Side-chain swaps in a nanobody against the small subunit of nitrite reductase

The target was the small subunit of a gammaproteobacterial NAD(P)H nitrite reductase: MTTTTNKAWRTICKATELVKDSGISALIANSAGEDEQIAIFHIPNSEEKIYAVGNYDPIGQANVLYRGLVGCIDDEPVVSSPLYKQHYSLKTGRCLQEDQTIAVYDIRIENEQVQLFY

The starting binder was a 123-residue nanobody: QVQLQESGGGLVQAGGSLRLSCTTSGFDVSSSLNSWFRQAPGEEREFVGAILWKIGYTGYADSVKGRFTISRDNAKNTFYLQMNSLKTEDTAVYYCAAIDLEETDPPEQREYWGQGTQVTVSS

In silico complex, binder last:
Amino acid sequence: MTTTTNKAWRTICKATELVKDSGISALIANSAGEDEQIAIFHIPNSEEKIYAVGNYDPIGQANVLYRGLVGCIDDEPVVSSPLYKQHYSLKTGRCLQEDQTIAVYDIRIENEQVQLFY
Amino acid sequence: QVQLQESGGGLVQAGGSLRLSCTTSGFDVSSSLNSWFRQAPGEEREFVGAILWKIGYTGYADSVKGRFTISRDNAKNTFYLQMNSLKTEDTAVYYCAAIDLEETDPPEQREYWGQGTQVTVSS
């Protein structure tokens, strides 16, 4: 029996570490004990305001999405890879132009802490 | 020993212009993304704009689009932030940053920051 895969809300950082209209990176250990880089975006003018996705750009093949350009296409918050023009939905992880998907995580701010569900 | 140094900050009246420079040393800019950020007292740091050095593609935050322009000078290892039509809300410390896009390490090991330069826009 293993319980190492049970998800829980875990604190990543203080809310004061967020960068407005851009991303920060964080390192988490997945259920297999492997490190994953995630990108956390704070977009105050969006509906959900904060988003978490995988930092790895599968088209650019690099951990760079946290420095991608954030924007909005048809009221959908997106990040655009700094290497290419592909847009990934911050809500769903789907690329708007190609059949590629990045991971999406549940995230919240509670008691001035940024918390990720994983 | 990578170093980034901002210069060109100062006091300017609203409606005026200012040009910031970021000079890099000890860093191979050919595969880098170069960015400008700003932070006012009591505010979170915010993205201003970036340039993908190799091909010159730029992107900007909505709050500065049409007013700010980023460019680069390969011969001087320097990139610039041209700020026009300045507003009092542009008052902040401006930081330049660079990241090596070809490294797989976590960003704290491949991302570099300048010390910041103050821009003050008076009404």
């Amino acid at each position: 029996m293993t319980t190492t895969t049970n998800k829980a809300w875990r604190t990543i950082c203080k809310a004061t570490e967020l960068v407005k209209d851009s991303g920060i990176s964080a390192l988490i250990a997945n259920s297999a004990g492997e490190d994953e880089q995630i990108a956390i975006f704070h977009i105050p003018n969006s509906e959900e305001k904060i988003y978490a996705v995988g930092n790895y750009d599968p088209i650019g093949q690099a951990n760079v999405l946290y420095r991608g350009l954030v924007g909005c296409i048809d009221d959908e918050p997106v990040v655009s890879s700094p290497l290419y023009k592909q847009h990934y939905s911050l809500k769903t992880g789907r690329c708007l132009q190609e059949d590629q998907t990045i991971a999406v995580y549940d995230i919240r701010i509670e008691n001035e802490q940024v918390q990720l569900f994983y | 020993q990578v170093q980034l140094q901002e210069s060109g900050g100062g006091l300017v009246q609203a409606g005026g212009s200012l040009r910031l420079s970021c000079t890099t040393s000890g860093f191979d800019v050919s595969s880098s993304l170069n960015s400008w950020f700003r932070q006012a007292p009591g505010e979170e740091r915010e993205f201003v704009g970036a340039i993908l050095w190799k091909i010159g593609y730029t992107g900007y935050a909505d709050s500065v689009k049409g007013r700010f322009t980023i460019s680069r000078d390969n011969a001087k290892n320097t990139f610039y932030l041209q700020m026009n039509s300045l507003k009092t809300e542009d008052t902040a410390v401006y930081y330049c940053a660079a990241i090596d896009l070809e490294e797989t390490d976590p960003p704290e090991q491949r991302e570099y920051w300048g010390q910041g330069t103050q821009v003050t826009v008076s009404s």

Numbering runs sequentially along each chain, not by an antibody scheme, and residues are the binder's unless marked as the target's. The site centered on target N63 to L69, with target P82 and L83 alongside. CDR3 lay over target Y66 and R67, while the framework met target V19 to S22. Nothing was measured in a lab: structures and outcomes alike were computer predictions. Each variant was built on, and compared with, the best design so far, called the baseline.

1. The modeled complex suggested that L33→V, G59→W and L101→V together tightened binding. In CDR2, glycine had only grazed target L69, whereas tryptophan covered target L69 and P82. The shorter valines gave up contact: V33 in CDR1 lost target R67 and just brushed P82, and V101 in CDR3 kept target V64 but lost L83. The new ring may have outweighed those losses, though no swap was isolated. All three entered the baseline.

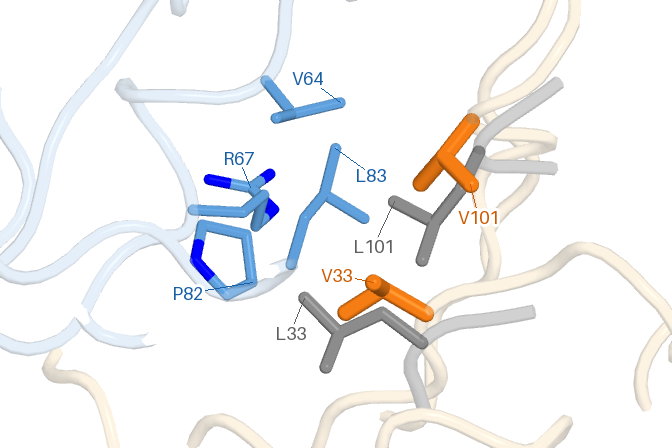
L101→V and L33→V near target V64, R67, P82 and L83, with old side chains gray, new ones orange and target residues blue. Here and below, any dashes link polar atoms that lie close in one sampled model; some don't hold up in repeat predictions, and the text doesn't count them.

2. For W59→Y with I99→V, the predicted call was far better. Tyrosine kept the ring contact with target L69 and P82 and added a hydrogen bond to the backbone of target R67. V99 only skimmed target Y66, where isoleucine had rested, and V33 settled against target P82. The hydrogen bond was a plausible cause, but either swap could have contributed. Both were carried forward.

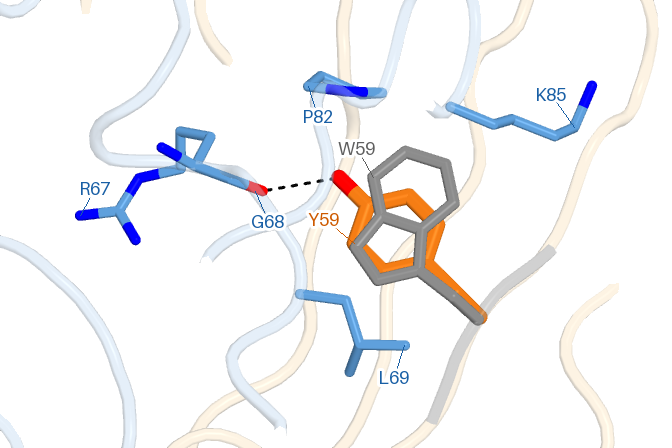
W59→Y beside target R67, L69 and P82.

3. The binder with V101→M was expected to bind far less avidly than the baseline. Valine had sat against target V64; with methionine, the binder could not be placed reliably. Both are hydrophobic, so length or shape was the likelier problem. V101 stayed.

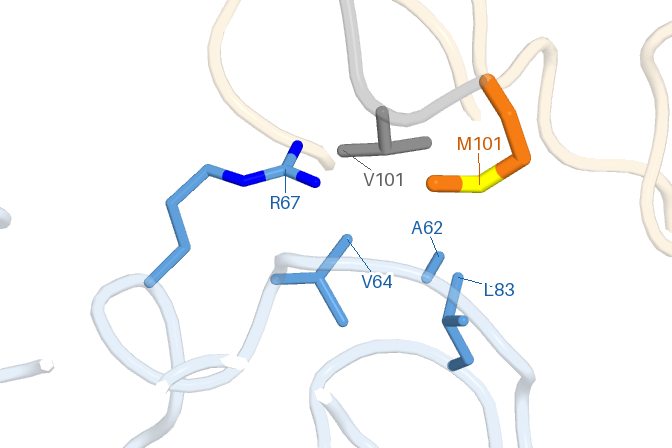
V101→M among target A62, V64, R67 and L83.

4. Modeling suggested that L52→I, R110→H and E111→Y greatly loosened binding. L52 had touched target L83, and R110 had hydrogen-bonded to target Q37 and the N63 backbone. E111 had hydrogen-bonded to target Y66 and formed a salt bridge with target R67, which neutral tyrosine could not replace. No dependable complex emerged, and the swaps were dropped.

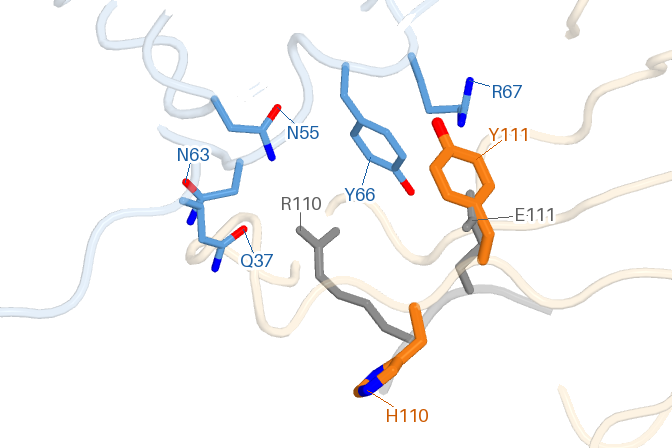
E111→Y and R110→H, overlaid on the earlier pose, near target Q37, N63, Y66 and R67.

5. For S35→D, Y57→H and Y59→W, the computed call was far worse. S35 had lain at the edge of target R67, and Y57 against target K85. Restoring tryptophan probably cost the hydrogen bond at position 59, but the binder's placement was too uncertain to apportion blame. The baseline stood.

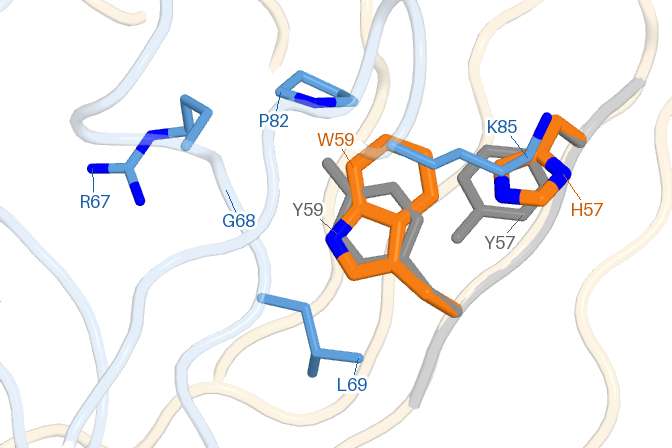
Y59→W and Y57→H on the earlier pose, beside target R67, L69, P82 and K85.

6. With V99→L, the binder was expected to hold the target much less tightly. Valine had made only light contact with target Y66 and R67. Leucine is longer and branches farther out, so it may have crowded that pair, although no trustworthy structure showed this. V99 was retained.

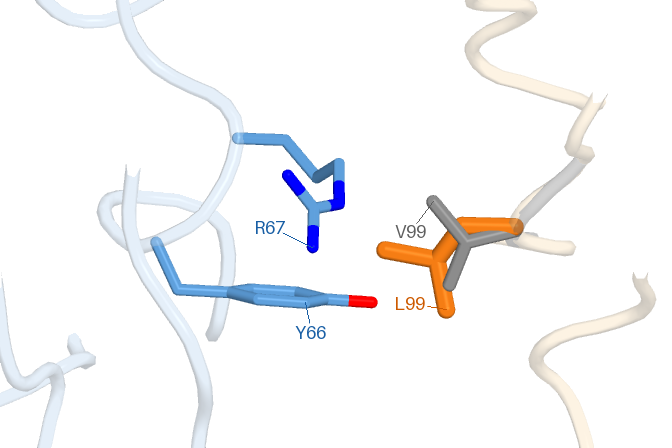
V99→L on the earlier pose, beside target Y66 and R67.

7. The prediction for S35→Q, P106→F and P107→H was much looser binding. P106 had leaned on target L27, and P107 on target S25 and Y66. Larger rings could have reshaped CDR3, or glutamine could have crowded target R67. The new contacts were unresolved, and nothing was kept.

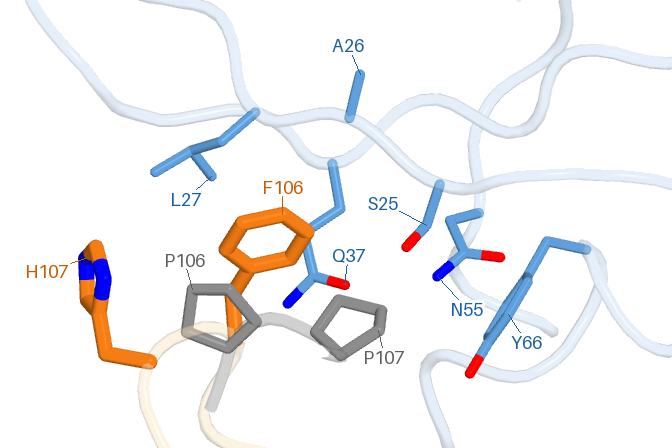
P106→F and P107→H near target S25, L27, Q37 and Y66.

8. For R110→E alone, the predicted call was far worse. Arginine had hydrogen-bonded to target Q37 and the N63 backbone. Glutamate is shorter, oppositely charged and unable to donate such bonds, any of which might explain why no clear binding mode remained. R110 stayed.

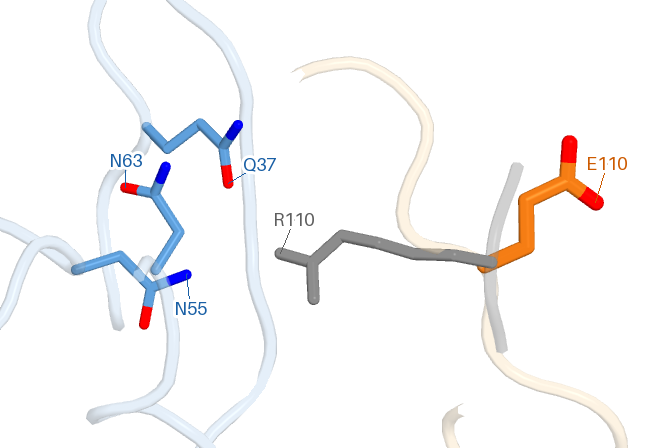
R110→E on the earlier pose, near target Q37, N55 and N63.

9. The binder with V33→Y and Y59→D was expected to bind far less avidly. Both old side chains had contacted target P82. One swap added bulk there, while the other put a charge beside nonpolar target L69. Either could have unsettled the complex, and neither was kept.

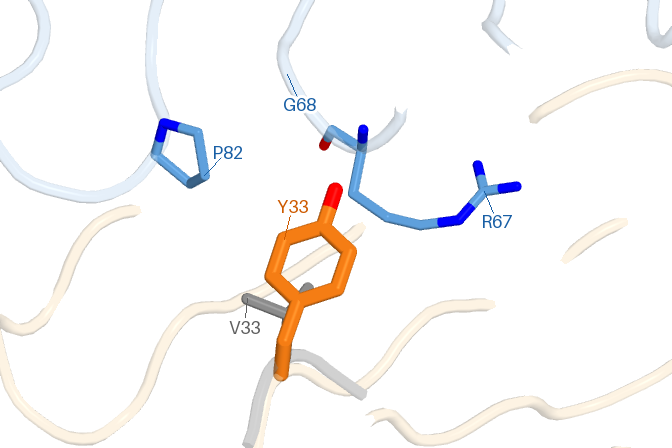
V33→Y on the earlier pose, beside target R67, G68 and P82.

10. Modeling suggested that E111→V sharply loosened binding. Valine could supply neither the hydrogen bond to target Y66 nor the salt bridge to target R67, and the binder found no convincing position. This single swap argued that those polar contacts mattered, and E111 remained.

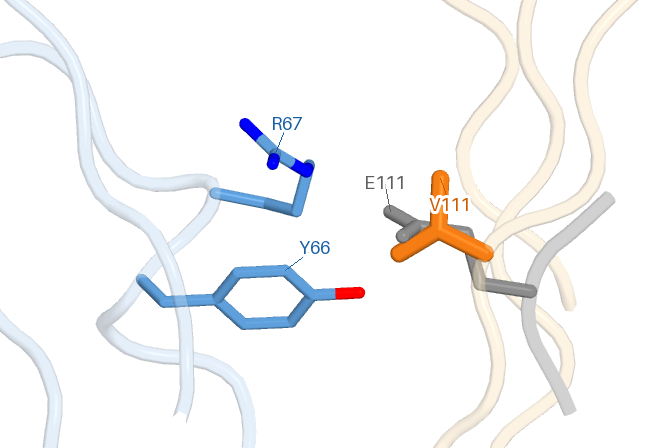
E111→V on the earlier pose, next to target Y66 and R67.

11. For Y59→F, V101→F and R110→G, the computed call was far worse. The swaps removed the hydroxyl near the target R67 backbone, added bulk at target V64, and deleted the side chain that had reached target Q37 and N63. Their effects could not be separated, and the baseline held.

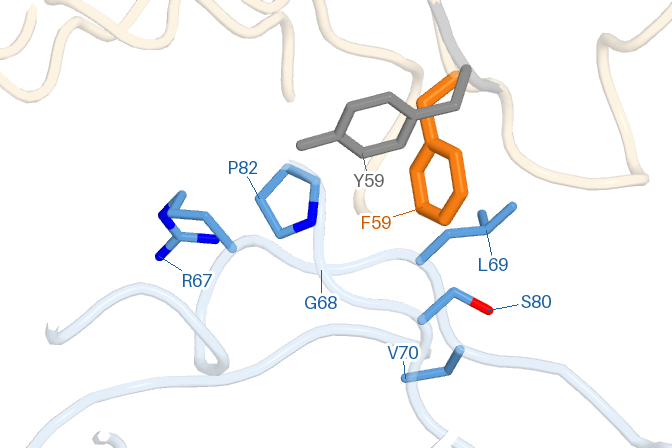
Y59→F on the earlier pose, near target R67, L69 and P82.

12. With Y57→W, Y59→F and R110→F, the expected affinity was far below the baseline's. A larger ring replaced the one against target K85, and positions 59 and 110 lost their hydrogen-bonding groups. Aromatic surface apparently did not compensate, though the new geometry was uncertain. The variant was set aside.

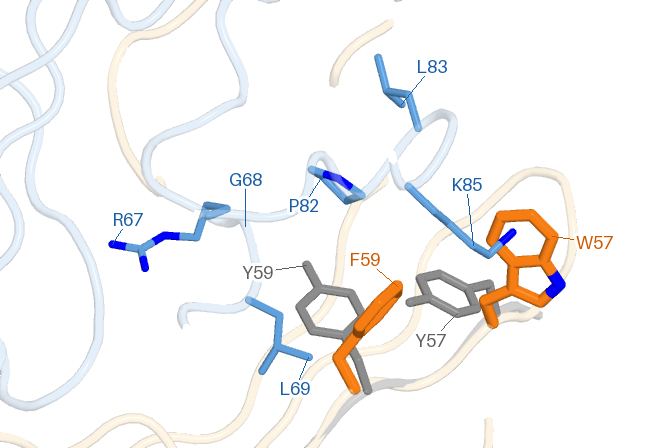
Y59→F and Y57→W on the earlier pose, near target R67, L69, P82 and K85.

13. The prediction for Y57→F with R110→Q was much weaker binding. Phenylalanine preserved the ring that had met target K85, so the old contacts offered little explanation there. Shorter, neutral glutamine may have failed to span target Q37 and N63, but no reliable complex confirmed it. Neither swap was kept.

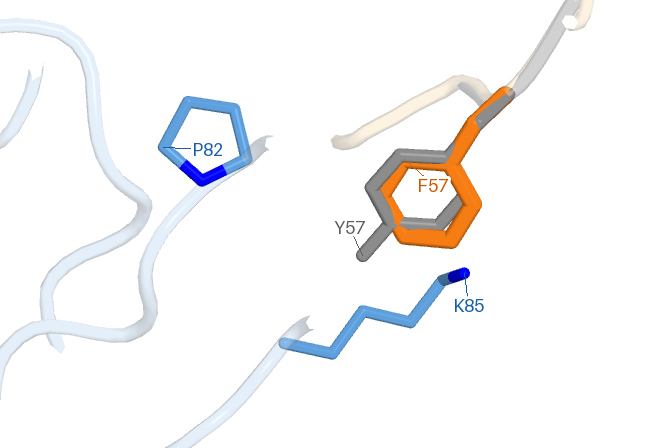
Y57→F on the earlier pose, beside target P82 and K85.

14. For P107→A, the predicted call was better. Proline had rested on target S25 and Y66, whereas alanine merely brushed target L27 and D35. Its neighbor P106 moved from target L27 to D35 and gained a backbone hydrogen bond to target Q37 as T104 lost one. Y57 gained contact with target P82 as V33 eased away. Removing a rigid proline perhaps let CDR3 reseat itself. This became the baseline.

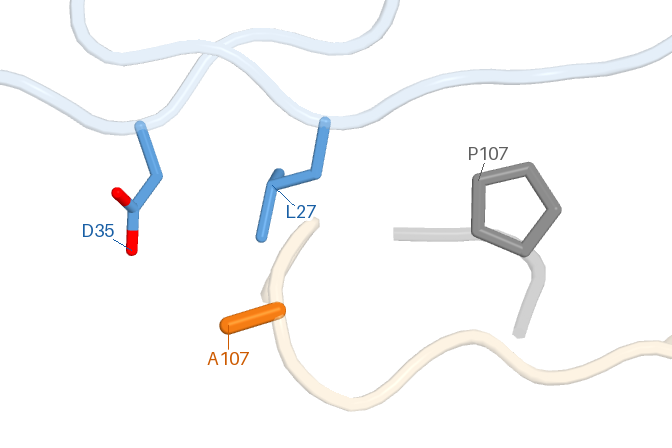
P107→A near target L27 and D35, with the old binder laid onto the new pose.

15. The binder with V33→Y, Q109→W and E111→R was expected to bind far less avidly. In this baseline, Q109 hydrogen-bonded to target Q37 and the N63 backbone, a role tryptophan seemed ill suited to fill. Arginine at 111 would have faced the like charge of target R67, and position 33 gained bulk nearby. No credible complex resulted, and the baseline stood.

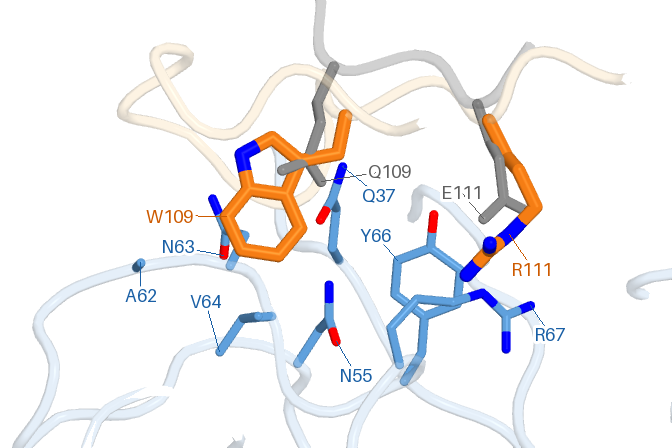
Q109→W and E111→R on the earlier pose, near target Q37, N63, Y66 and R67.

16. Modeling suggested that V33→Y with P106→L greatly loosened binding. V33 had lightly touched target V64, R67 and P82, perhaps leaving too little room for tyrosine. Leucine may also have disturbed the turn that had held P106 against target D35 and Q37. Both swaps were dropped.

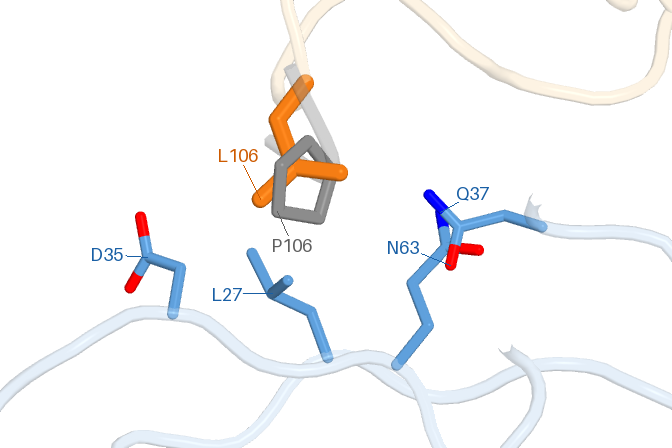
P106→L on the earlier pose, near target L27, D35 and Q37.

17. For Y57→V, V101→T and E111→V, the computed call was far worse. The ring over target P82 and K85 was gone, and a polar hydroxyl replaced a methyl beside target V64. E111→V had already been very costly alone and might have sufficed here. The baseline was unchanged.

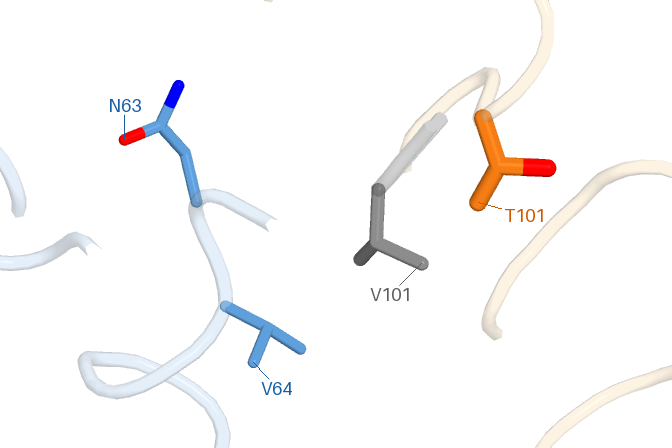
V101→T on the earlier pose, beside target N63 and V64.

18. With S35→G, Y57→F and Y59→P, the binder was expected to bind much more weakly. Proline removed the ring and hydroxyl that had engaged target R67, L69 and P82. It and glycine might also have destabilized the binder's own strands. The new contacts could not be established, and none of the swaps was kept.

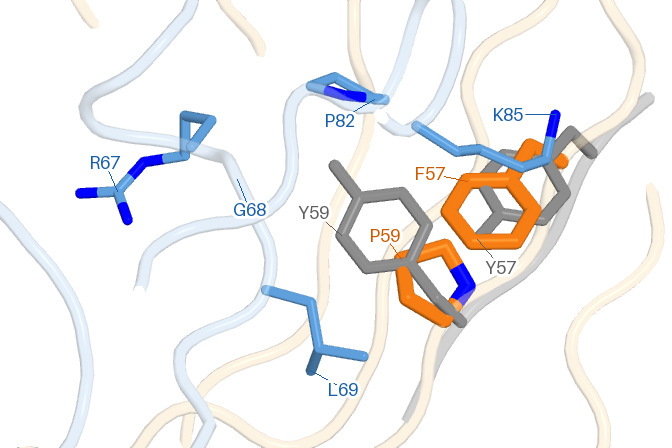
Y59→P and Y57→F on the earlier pose, near target R67, L69, P82 and K85.

The best design overall was variant 14, predicted to bind far better than the start. It carried L33→V, G59→Y, I99→V, L101→V and P107→A: QVQLQESGGGLVQAGGSLRLSCTTSGFDVSSSVNSWFRQAPGEEREFVGAILWKIGYTYYADSVKGRFTISRDNAKNTFYLQMNSLKTEDTAVYYCAAVDVEETDPAEQREYWGQGTQVTVSS

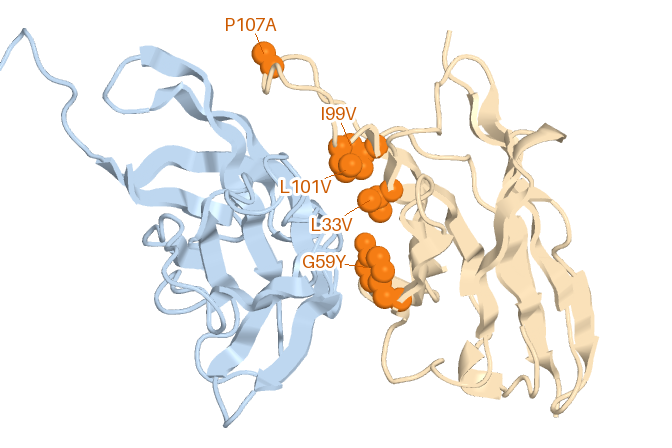
The whole final complex, target pale blue and binder pale orange, with side chains that differ from the start as orange spheres.

So what did this target want? The predictions favored glutamate at 111, pairing with target Y66 and R67, and tyrosine at 59, covering target L69 and P82 while hydrogen-bonding to the R67 backbone. They favored compact valines at 33, 99 and 101, and alanine at 107 beside a retained P106. L52 and Y57 covered target P82, L83 and K85, while framework F37 and E44 to F47 held the target's L18 to S22 stretch. Target Q37 and N63 seemed to want a hydrogen-bond donor, supplied by R110 earlier and Q109 in the final design.

The predictions disfavored leucine at 99, methionine at 101, charge reversal at 110 and loss of the acid at 111. Tyrosine at 33 and replacements of S35, Y57, Y59 or P106 also looked best avoided, although those were tried only alongside other swaps.